Substitutions in a minibinder against a Pseudidiomarina Zn-ribbon protein

The target was a Zn-ribbon protein from Pseudidiomarina: MAIIQCPSCNKRVSSRAEVCPYCDFQLAGRSPDELEQAQQRALQRRKEKLLGQSMLALLVAIGGFAYSFLEQPHPESWQAAVSYGAMALGLVWFIVNRVRILMVKRSR

The starting binder was: SHAEASAILGPMLKLQGEELADLRKDLEAEAEKQGHPDKELEGMIERNEMMVKMNKEFVKIHEILEKMLIPHMAAEAAAHHHQ

Predicted complex (target, then binder):
């Protein structure tokens, strides 16, 4: 008995399974076109997830920027540290996710 | 400074919008091929549209902050000029 990865969801399933129990992907009797379509959908899901994370990163960066600009907290206060930290965190997180999106595009 | 942060945020917002549009084109092309797109695909398109709307709101906020930043810098330059 072997353990294989479902081409659609990448979860471990038994090689004896005819259908993936997690995503209902039929493992037996699939044509190359059906496998390619399943892989394309998996890549679309991954891109959507990464873009959602990038959206959150932008929210954090914009929020930090807006707070720092509008409230102008004292430089030594914890409010200033939080605003600068949020801005930096959001920018770094966005850049990391941008690299991840490019890697998804190249992995095809 | 605030001017440097604004200069970085603008391109990032543009890039995010471009990536959202690229994904939408892929999803809409698949939906057109299916005729009756499955429920997952419809959900993905709806979430993509929501993210596009949110990104447009982020762009508006950034533009407002930039407009407030420009007069602030001009006021500072005018103050230094009078010294």

All structures and binding effects described here were computed, not measured.

1. The binder bearing L13V+E40L was predicted to form a looser complex than the starting binder, which remained the working design. Binder L13 had rested against target L58 and I62, which the shorter valine hardly reached. Leucine at binder position 40 still touched target R45 but could not replace the glutamate's salt bridges to R41 and R45. Either the thinner packing or the missing charge could explain the decline.

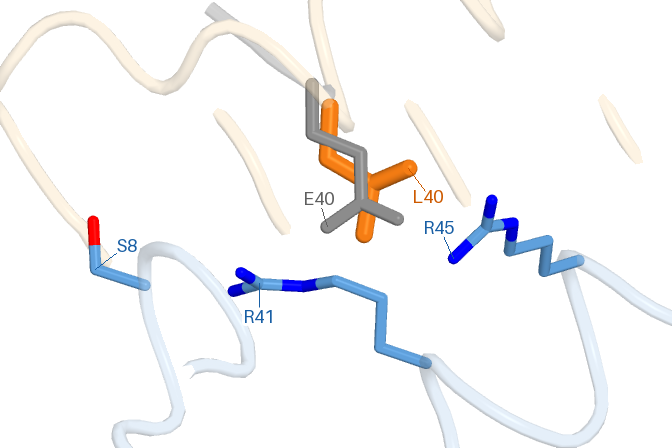
Binder substitution E40L near target S8, R41 and R45, with the old binder laid onto the new pose, the old side chain gray, the new one orange and target residues blue. The close-ups each come from a single predicted structure, whose polar contacts are dashed; the text counts only contacts that most of the models share.

2. With E19Y+M44E, predicted binding deteriorated sharply, and the pair was dropped. Binder E19 had formed salt bridges with target R98 and K105, while binder M44 had lain against target Q44 and R45. The variant could not be placed reliably on the target, so lost charge pairing and packing were only possible explanations.

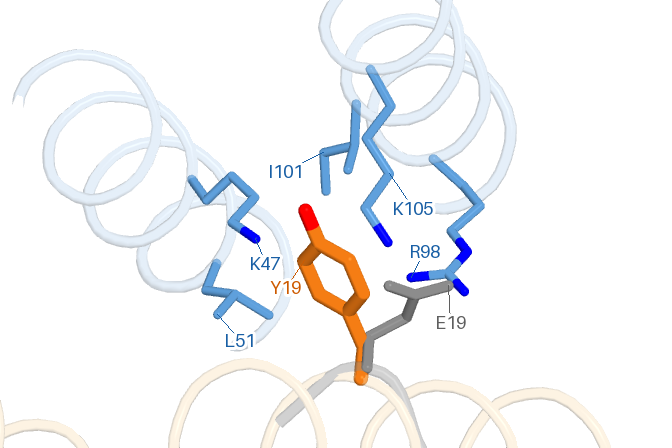
Binder substitution E19Y with target K47, L51, R98, I101 and K105.

3. The L9Q+L23H variant outperformed the working design in the predictions and replaced it. Binder Q9 kept the leucine's contact with target I62, reached F65 and hydrogen-bonded to the backbone of A61. Binder H23 stayed against target Q44, K47 and L51 but left E48. Salt bridges also appeared from binder D22 to target K47 and from binder D26 to target R108. Adding polar bonds while keeping most of the packing may have helped, though neither substitution was tested alone.

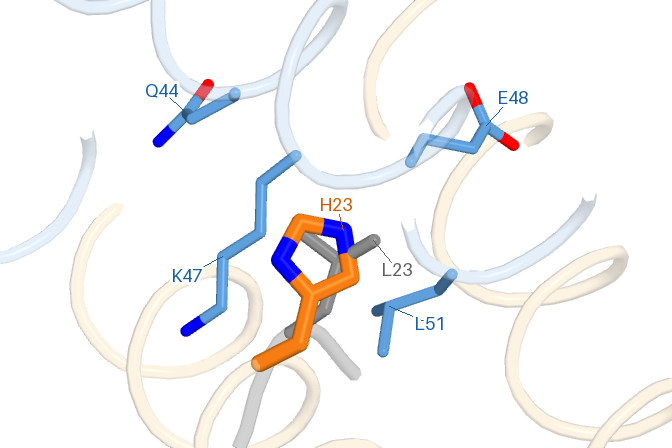
Binder substitution L23H with target Q44, K47, E48 and L51.

4. L15F+L20F gave a worse predicted binder and was not kept. Binder L15 had leaned on target F94, whereas F15 only grazed it. Binder F20 retained target L51 and added M55, but binder Q16 lost its own contact with that methionine, and binder E30 lost its bonds to target R41 and Q44. The bulkier rings may have disturbed the fit along the binder's first helix.

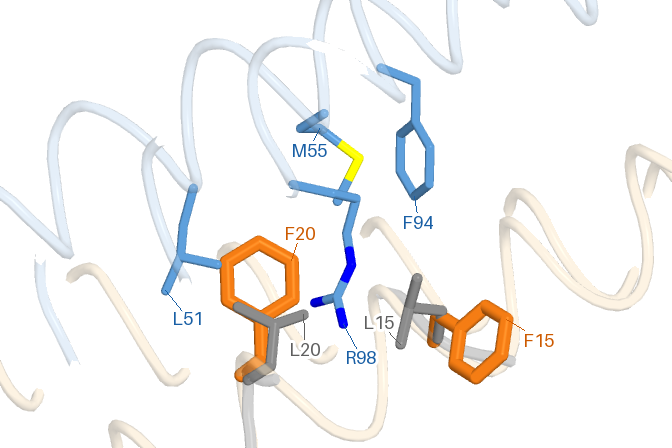
Binder substitutions L20F and L15F with target L51, M55, F94 and R98.

5. With D22Y+F58I installed, the binder was expected to be inferior, so the working design stood. The uncharged tyrosine gave up binder D22's salt bridges to target K47 and K105 and found no lasting partner. Binder F58 had spanned target M55, L58, L59 and I62, while isoleucine reached only L59. This trial could not separate the costs of those losses.

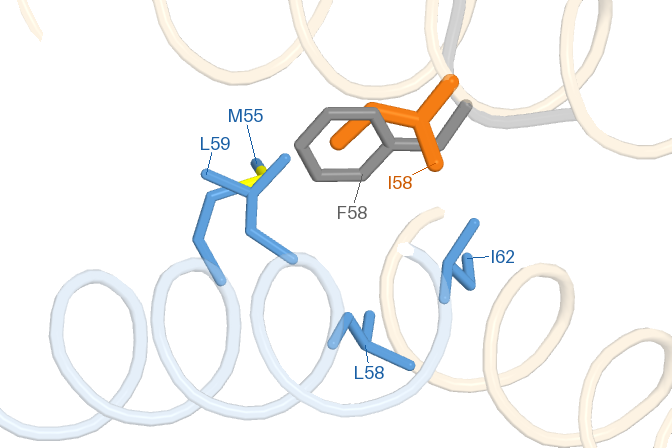
Binder substitution F58I with target M55, L58, L59 and I62.

6. F58L+L65R was computed to reduce affinity and was set aside. Leucine at binder position 58 held target L59 and I62 but let go of target M55 and L58. Binder L65 had touched target F65, A66 and L70, of which arginine kept only F65. A charged side chain plausibly suited this nonpolar patch poorly, although packing had thinned at both positions.

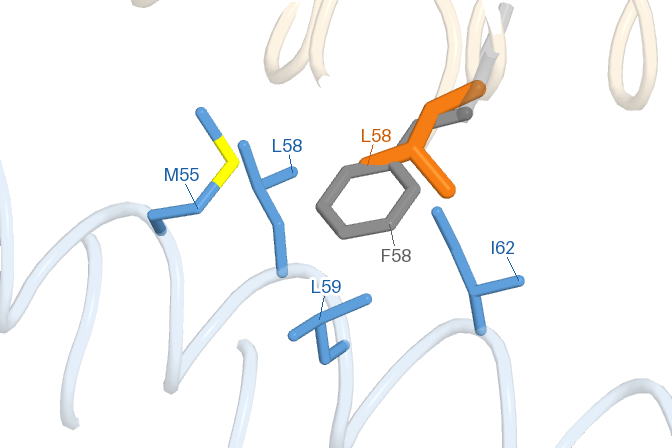
Binder substitution F58L with target M55, L58, L59 and I62.

7. The complex carrying H2I+D22S+E40R+M54H was modelled as far looser, leaving the working design unchanged. Binder I2 kept target F65 but lacked the histidine's hydrogen bond to S68 and contact with F69. Binder S22 lost the salt bridges to target K47 and K105, and binder H54 only brushed target M55, where methionine had made firm contact. Binder R40 placed a positive charge beside target R41, replacing salt bridges to R41 and R45. Repulsion probably added to the other losses.

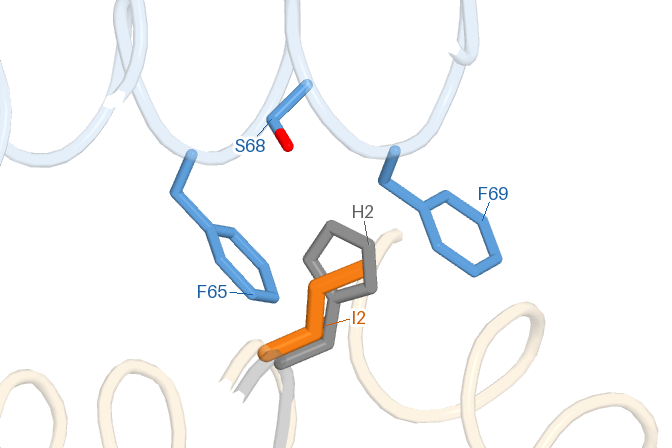
Binder substitution H2I with target F65, S68 and F69.

8. With D26E+M54H, predicted binding held about steady, and the pair was not adopted. Binder E26 preserved the aspartate's salt bridges to target K47 and R108, suggesting that either acid could serve there. Binder H54 again made little contact with target M55. That loss appeared tolerable, which pointed to the other substitutions as the main trouble in trial 7.

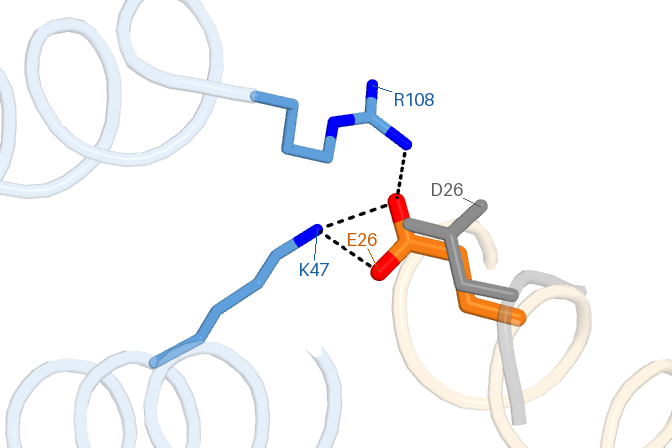
Binder substitution D26E with target K47 and R108.

9. The A31V+F58L variant was predicted to perform like the working design, which was retained. Neither alanine nor valine at binder position 31 engaged the target consistently. Leucine at binder position 58 again covered only target L59 and I62. The aromatic ring therefore seemed dispensable, making L65R the likelier cause of the decline in trial 6.

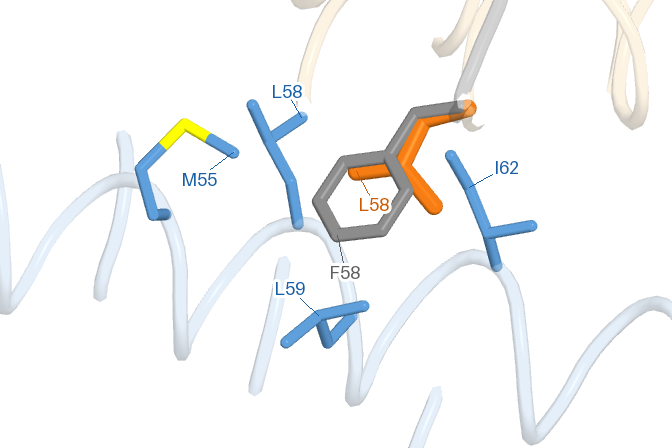
Binder substitution F58L beside target M55, L58, L59 and I62.

10. A5P+M51Q gave a better predicted binder and became the working design. Binder P5 kept the alanine's contact with target F65 and added M87. Proline usually disrupts helices but is more easily accommodated near their beginnings, as here. Binder M51 had lain against target L51 and M55, whereas glutamine only skimmed that area, and binder L65 lost target L70. The proline's extra reach may have helped, but the contacts did not fully explain the gain.

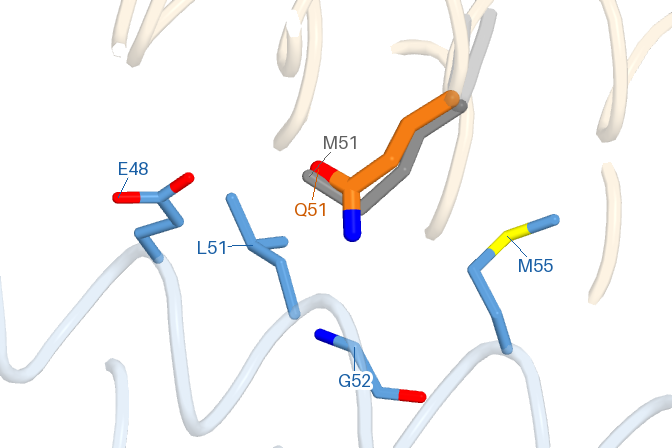
Binder substitution M51Q with target E48, L51, G52 and M55.

11. With L20F+L41Y in place, the binder was expected to be weaker and was discarded. Binder F20 again added target M55 to L51, and binder Y41 settled against target R41 and Q44, where leucine had scarcely reached R41. Elsewhere, binder Q16 lost target F94, and binder F58 lost target L58 and I62. The larger side chains may have gained local contact at the expense of the overall fit.

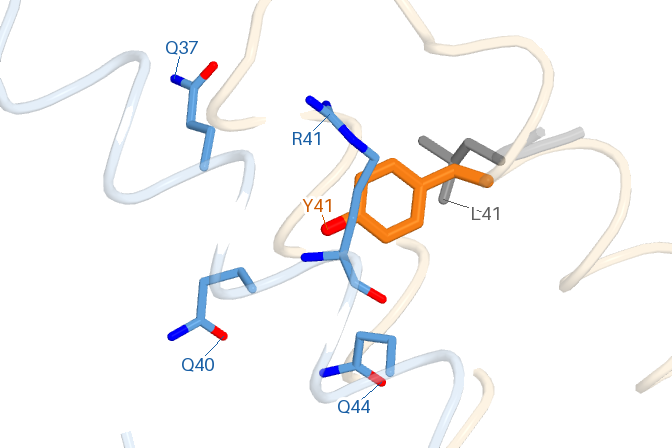
Binder substitution L41Y with target Q37, Q40, R41 and Q44.

12. N55F+F58I was predicted to lower affinity and was not carried forward. Despite its size, binder F55 touched target M55 less than asparagine had. Binder I58 kept target M55 and L59 but lost L58 and I62. On the other helix, binder H2 lost its hold on target F65, S68 and F69, so the cost may have arisen partly away from the substituted positions.

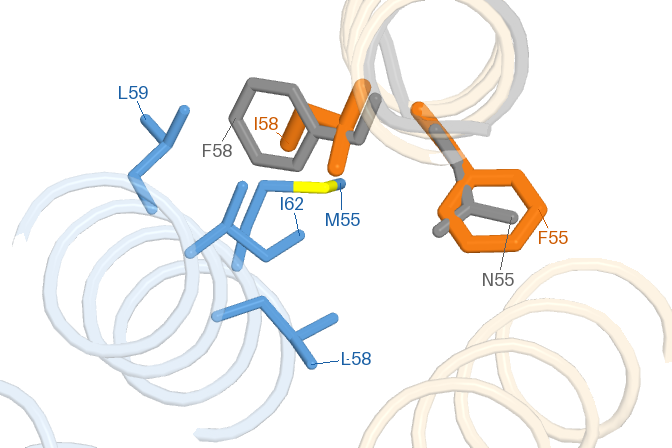
Binder substitutions F58I and N55F with target M55, L58, L59 and I62.

13. The complex bearing Q16H+E30D was modelled as about equally tight, and the working design stayed. Binder H16 lacked the glutamine's hydrogen bond to the backbone of target L51, but it lay against L51 and S54 while keeping M55, L58 and F94. The broader packing may have offset the missing bond. Binder D30 preserved the glutamate's salt bridge to target R41.

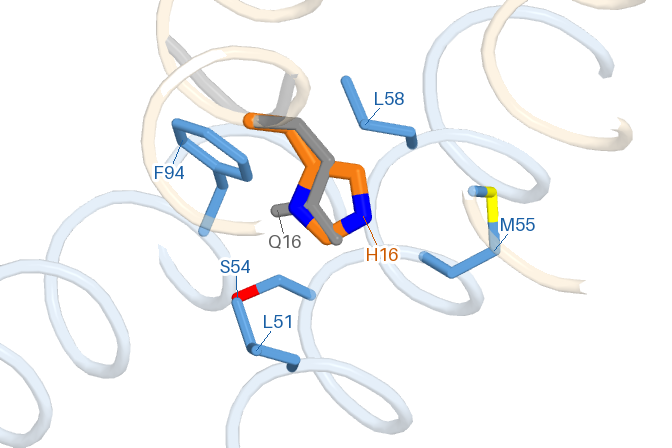
Binder substitution Q16H with target L51, S54, M55, L58 and F94.

14. With E40W+F58W+L65V+L69F, computed binding fell steeply, and the set was rejected. Binder W40 touched target R41 but forfeited the salt bridges to R41 and R45. Binder W58 lost target M55 and L58, and binder V65 lost target A66. The new phenylalanine at binder position 69 kept target F69 and added F65, while binder H2 came away from that same patch. Lost charge pairing and crowding were both plausible causes.

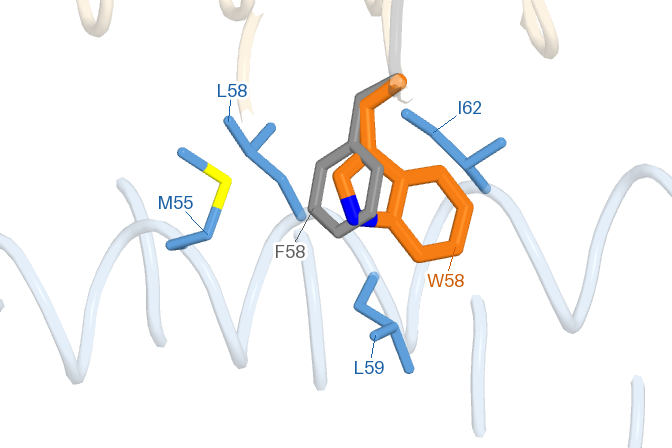
Binder substitution F58W with target M55, L58, L59 and I62.

15. The Q16W+E19I variant was predicted to underperform the working design by a wide margin and was dropped. Binder W16 kept target M55, L58 and F94 but lost the backbone hydrogen bond to L51. Binder I19 touched target L51 and R98 without the glutamate's salt bridges to R98 and K105, and binder H2 again disengaged. Since trial 13 had tolerated losing that hydrogen bond, the missing charge or the tryptophan's bulk seemed more likely responsible.

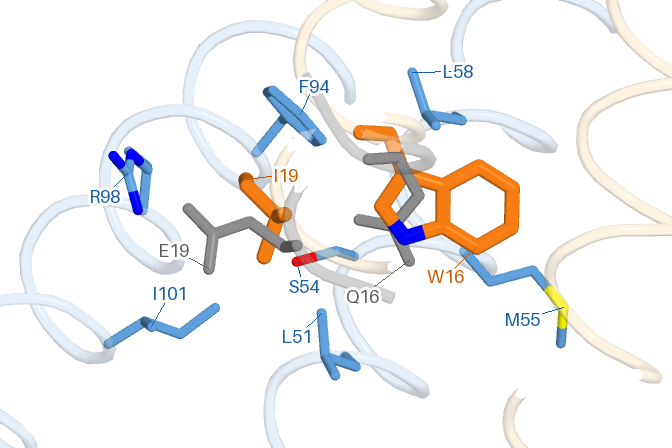
Binder substitutions Q16W and E19I with target L51, S54, M55, L58, F94, R98 and I101.

16. L13F+H23S+R47N+L69W gave a far worse predicted binder and was not kept. The larger rings at binder positions 13 and 69 found no new partners, staying with target L58 and I62 and with target F69, respectively. Binder S23 kept target K47 and hydrogen-bonded to E48 but lost Q44 and L51. Binder N47 gave up the arginine's salt bridge to target E48, and binder H2 lost its contacts too. No single substitution could be blamed.

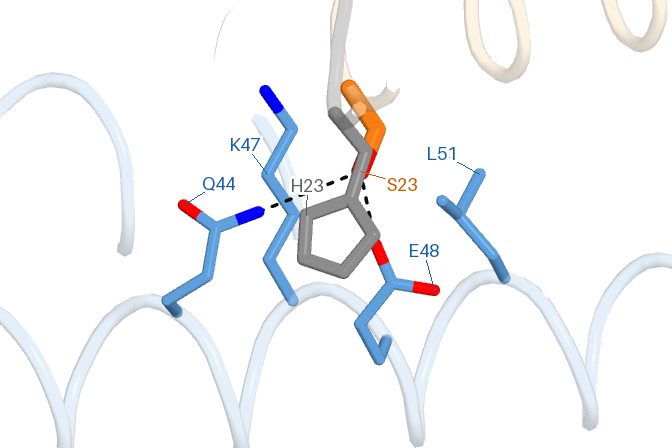
Binder substitution H23S with target Q44, K47, E48 and L51.

17. With S6M+P11I+E30D+F58I installed, the binder was expected to be superior and became the working design. Binder M6 lay against target F65, which serine had only grazed. Binder D30 kept the salt bridge to target R41, while binder I58 retained only target L59 from the phenylalanine's patch. Binder I11, like the proline before it, had no stable target contact, but removing a proline may have steadied the first helix. Along that helix, binder I8 gained target L91, and binder E19 gained target I101 and a salt bridge to K47. F58I had appeared in two weaker variants and E30D in a neutral one, so S6M or P11I seemed the likelier source of the gain, though neither was isolated.

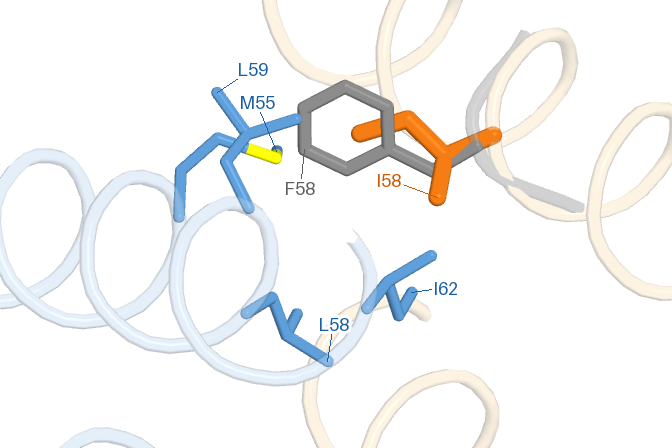
Binder substitution F58I beside target M55, L58, L59 and I62.

The best design overall combined A5P+S6M+L9Q+P11I+L23H+E30D+M51Q+F58I, from trials 3, 10 and 17, and was predicted to bind far better than the starting binder.

Its sequence was: SHAEPMAIQGIMLKLQGEELADHRKDLEADAEKQGHPDKELEGMIERNEMQVKMNKEIVKIHEILEKMLIPHMAAEAAAHHHQ

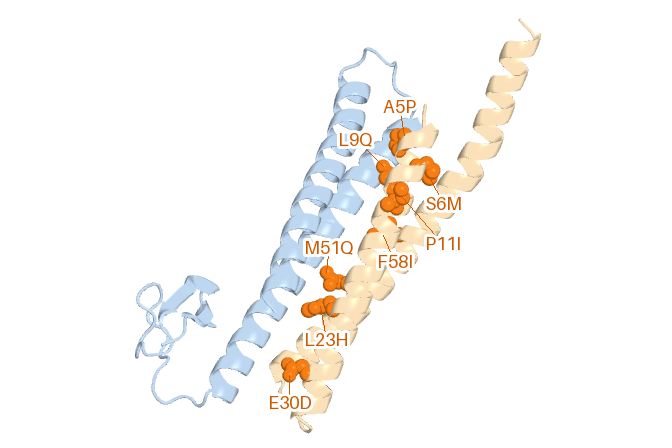
The whole final complex, with the target pale blue, the binder pale orange and the side chains that differ from the start as orange spheres.

Against this target, the predictions favored acidic binder residues facing the target's arginines and lysines. Binder E19, D22 and D26 together met target K47, R98, K105 and R108, while binder D30, D38 and E40 gathered around target R41, with E40 also reaching R45. Either acid appeared acceptable at binder positions 26 and 30. Binder R47 supplied the opposite charge for target E48.

On the target's nonpolar surface, the predictions favored mostly aliphatic side chains of moderate size. Binder I8, M12, L13, L15 and L20 covered target L51, L58, I62, L91 and F94, and binder P5, M6, L65, M68 and L69 surrounded target F65 and F69. Among them sat polar residues that could also pack: binder H2, Q9 and Q16 hydrogen-bonded to target S68 and the backbones of A61 and L51, respectively, and binder H23 lay against target Q44, K47 and L51. Binder positions 51 and 54 tolerated polar residues, and position 58 did not require a ring.

The predictions disfavored every variant that removed the charge at binder position 19, 22, 40 or 47 or reversed it at 40, replaced binder L65, or dislodged binder H2. Every variant introducing phenylalanine, tyrosine or tryptophan also fared worse. Because substitutions always came in groups, these were trends across variants, but together they favored matched charges and modest additions to packing over added bulk.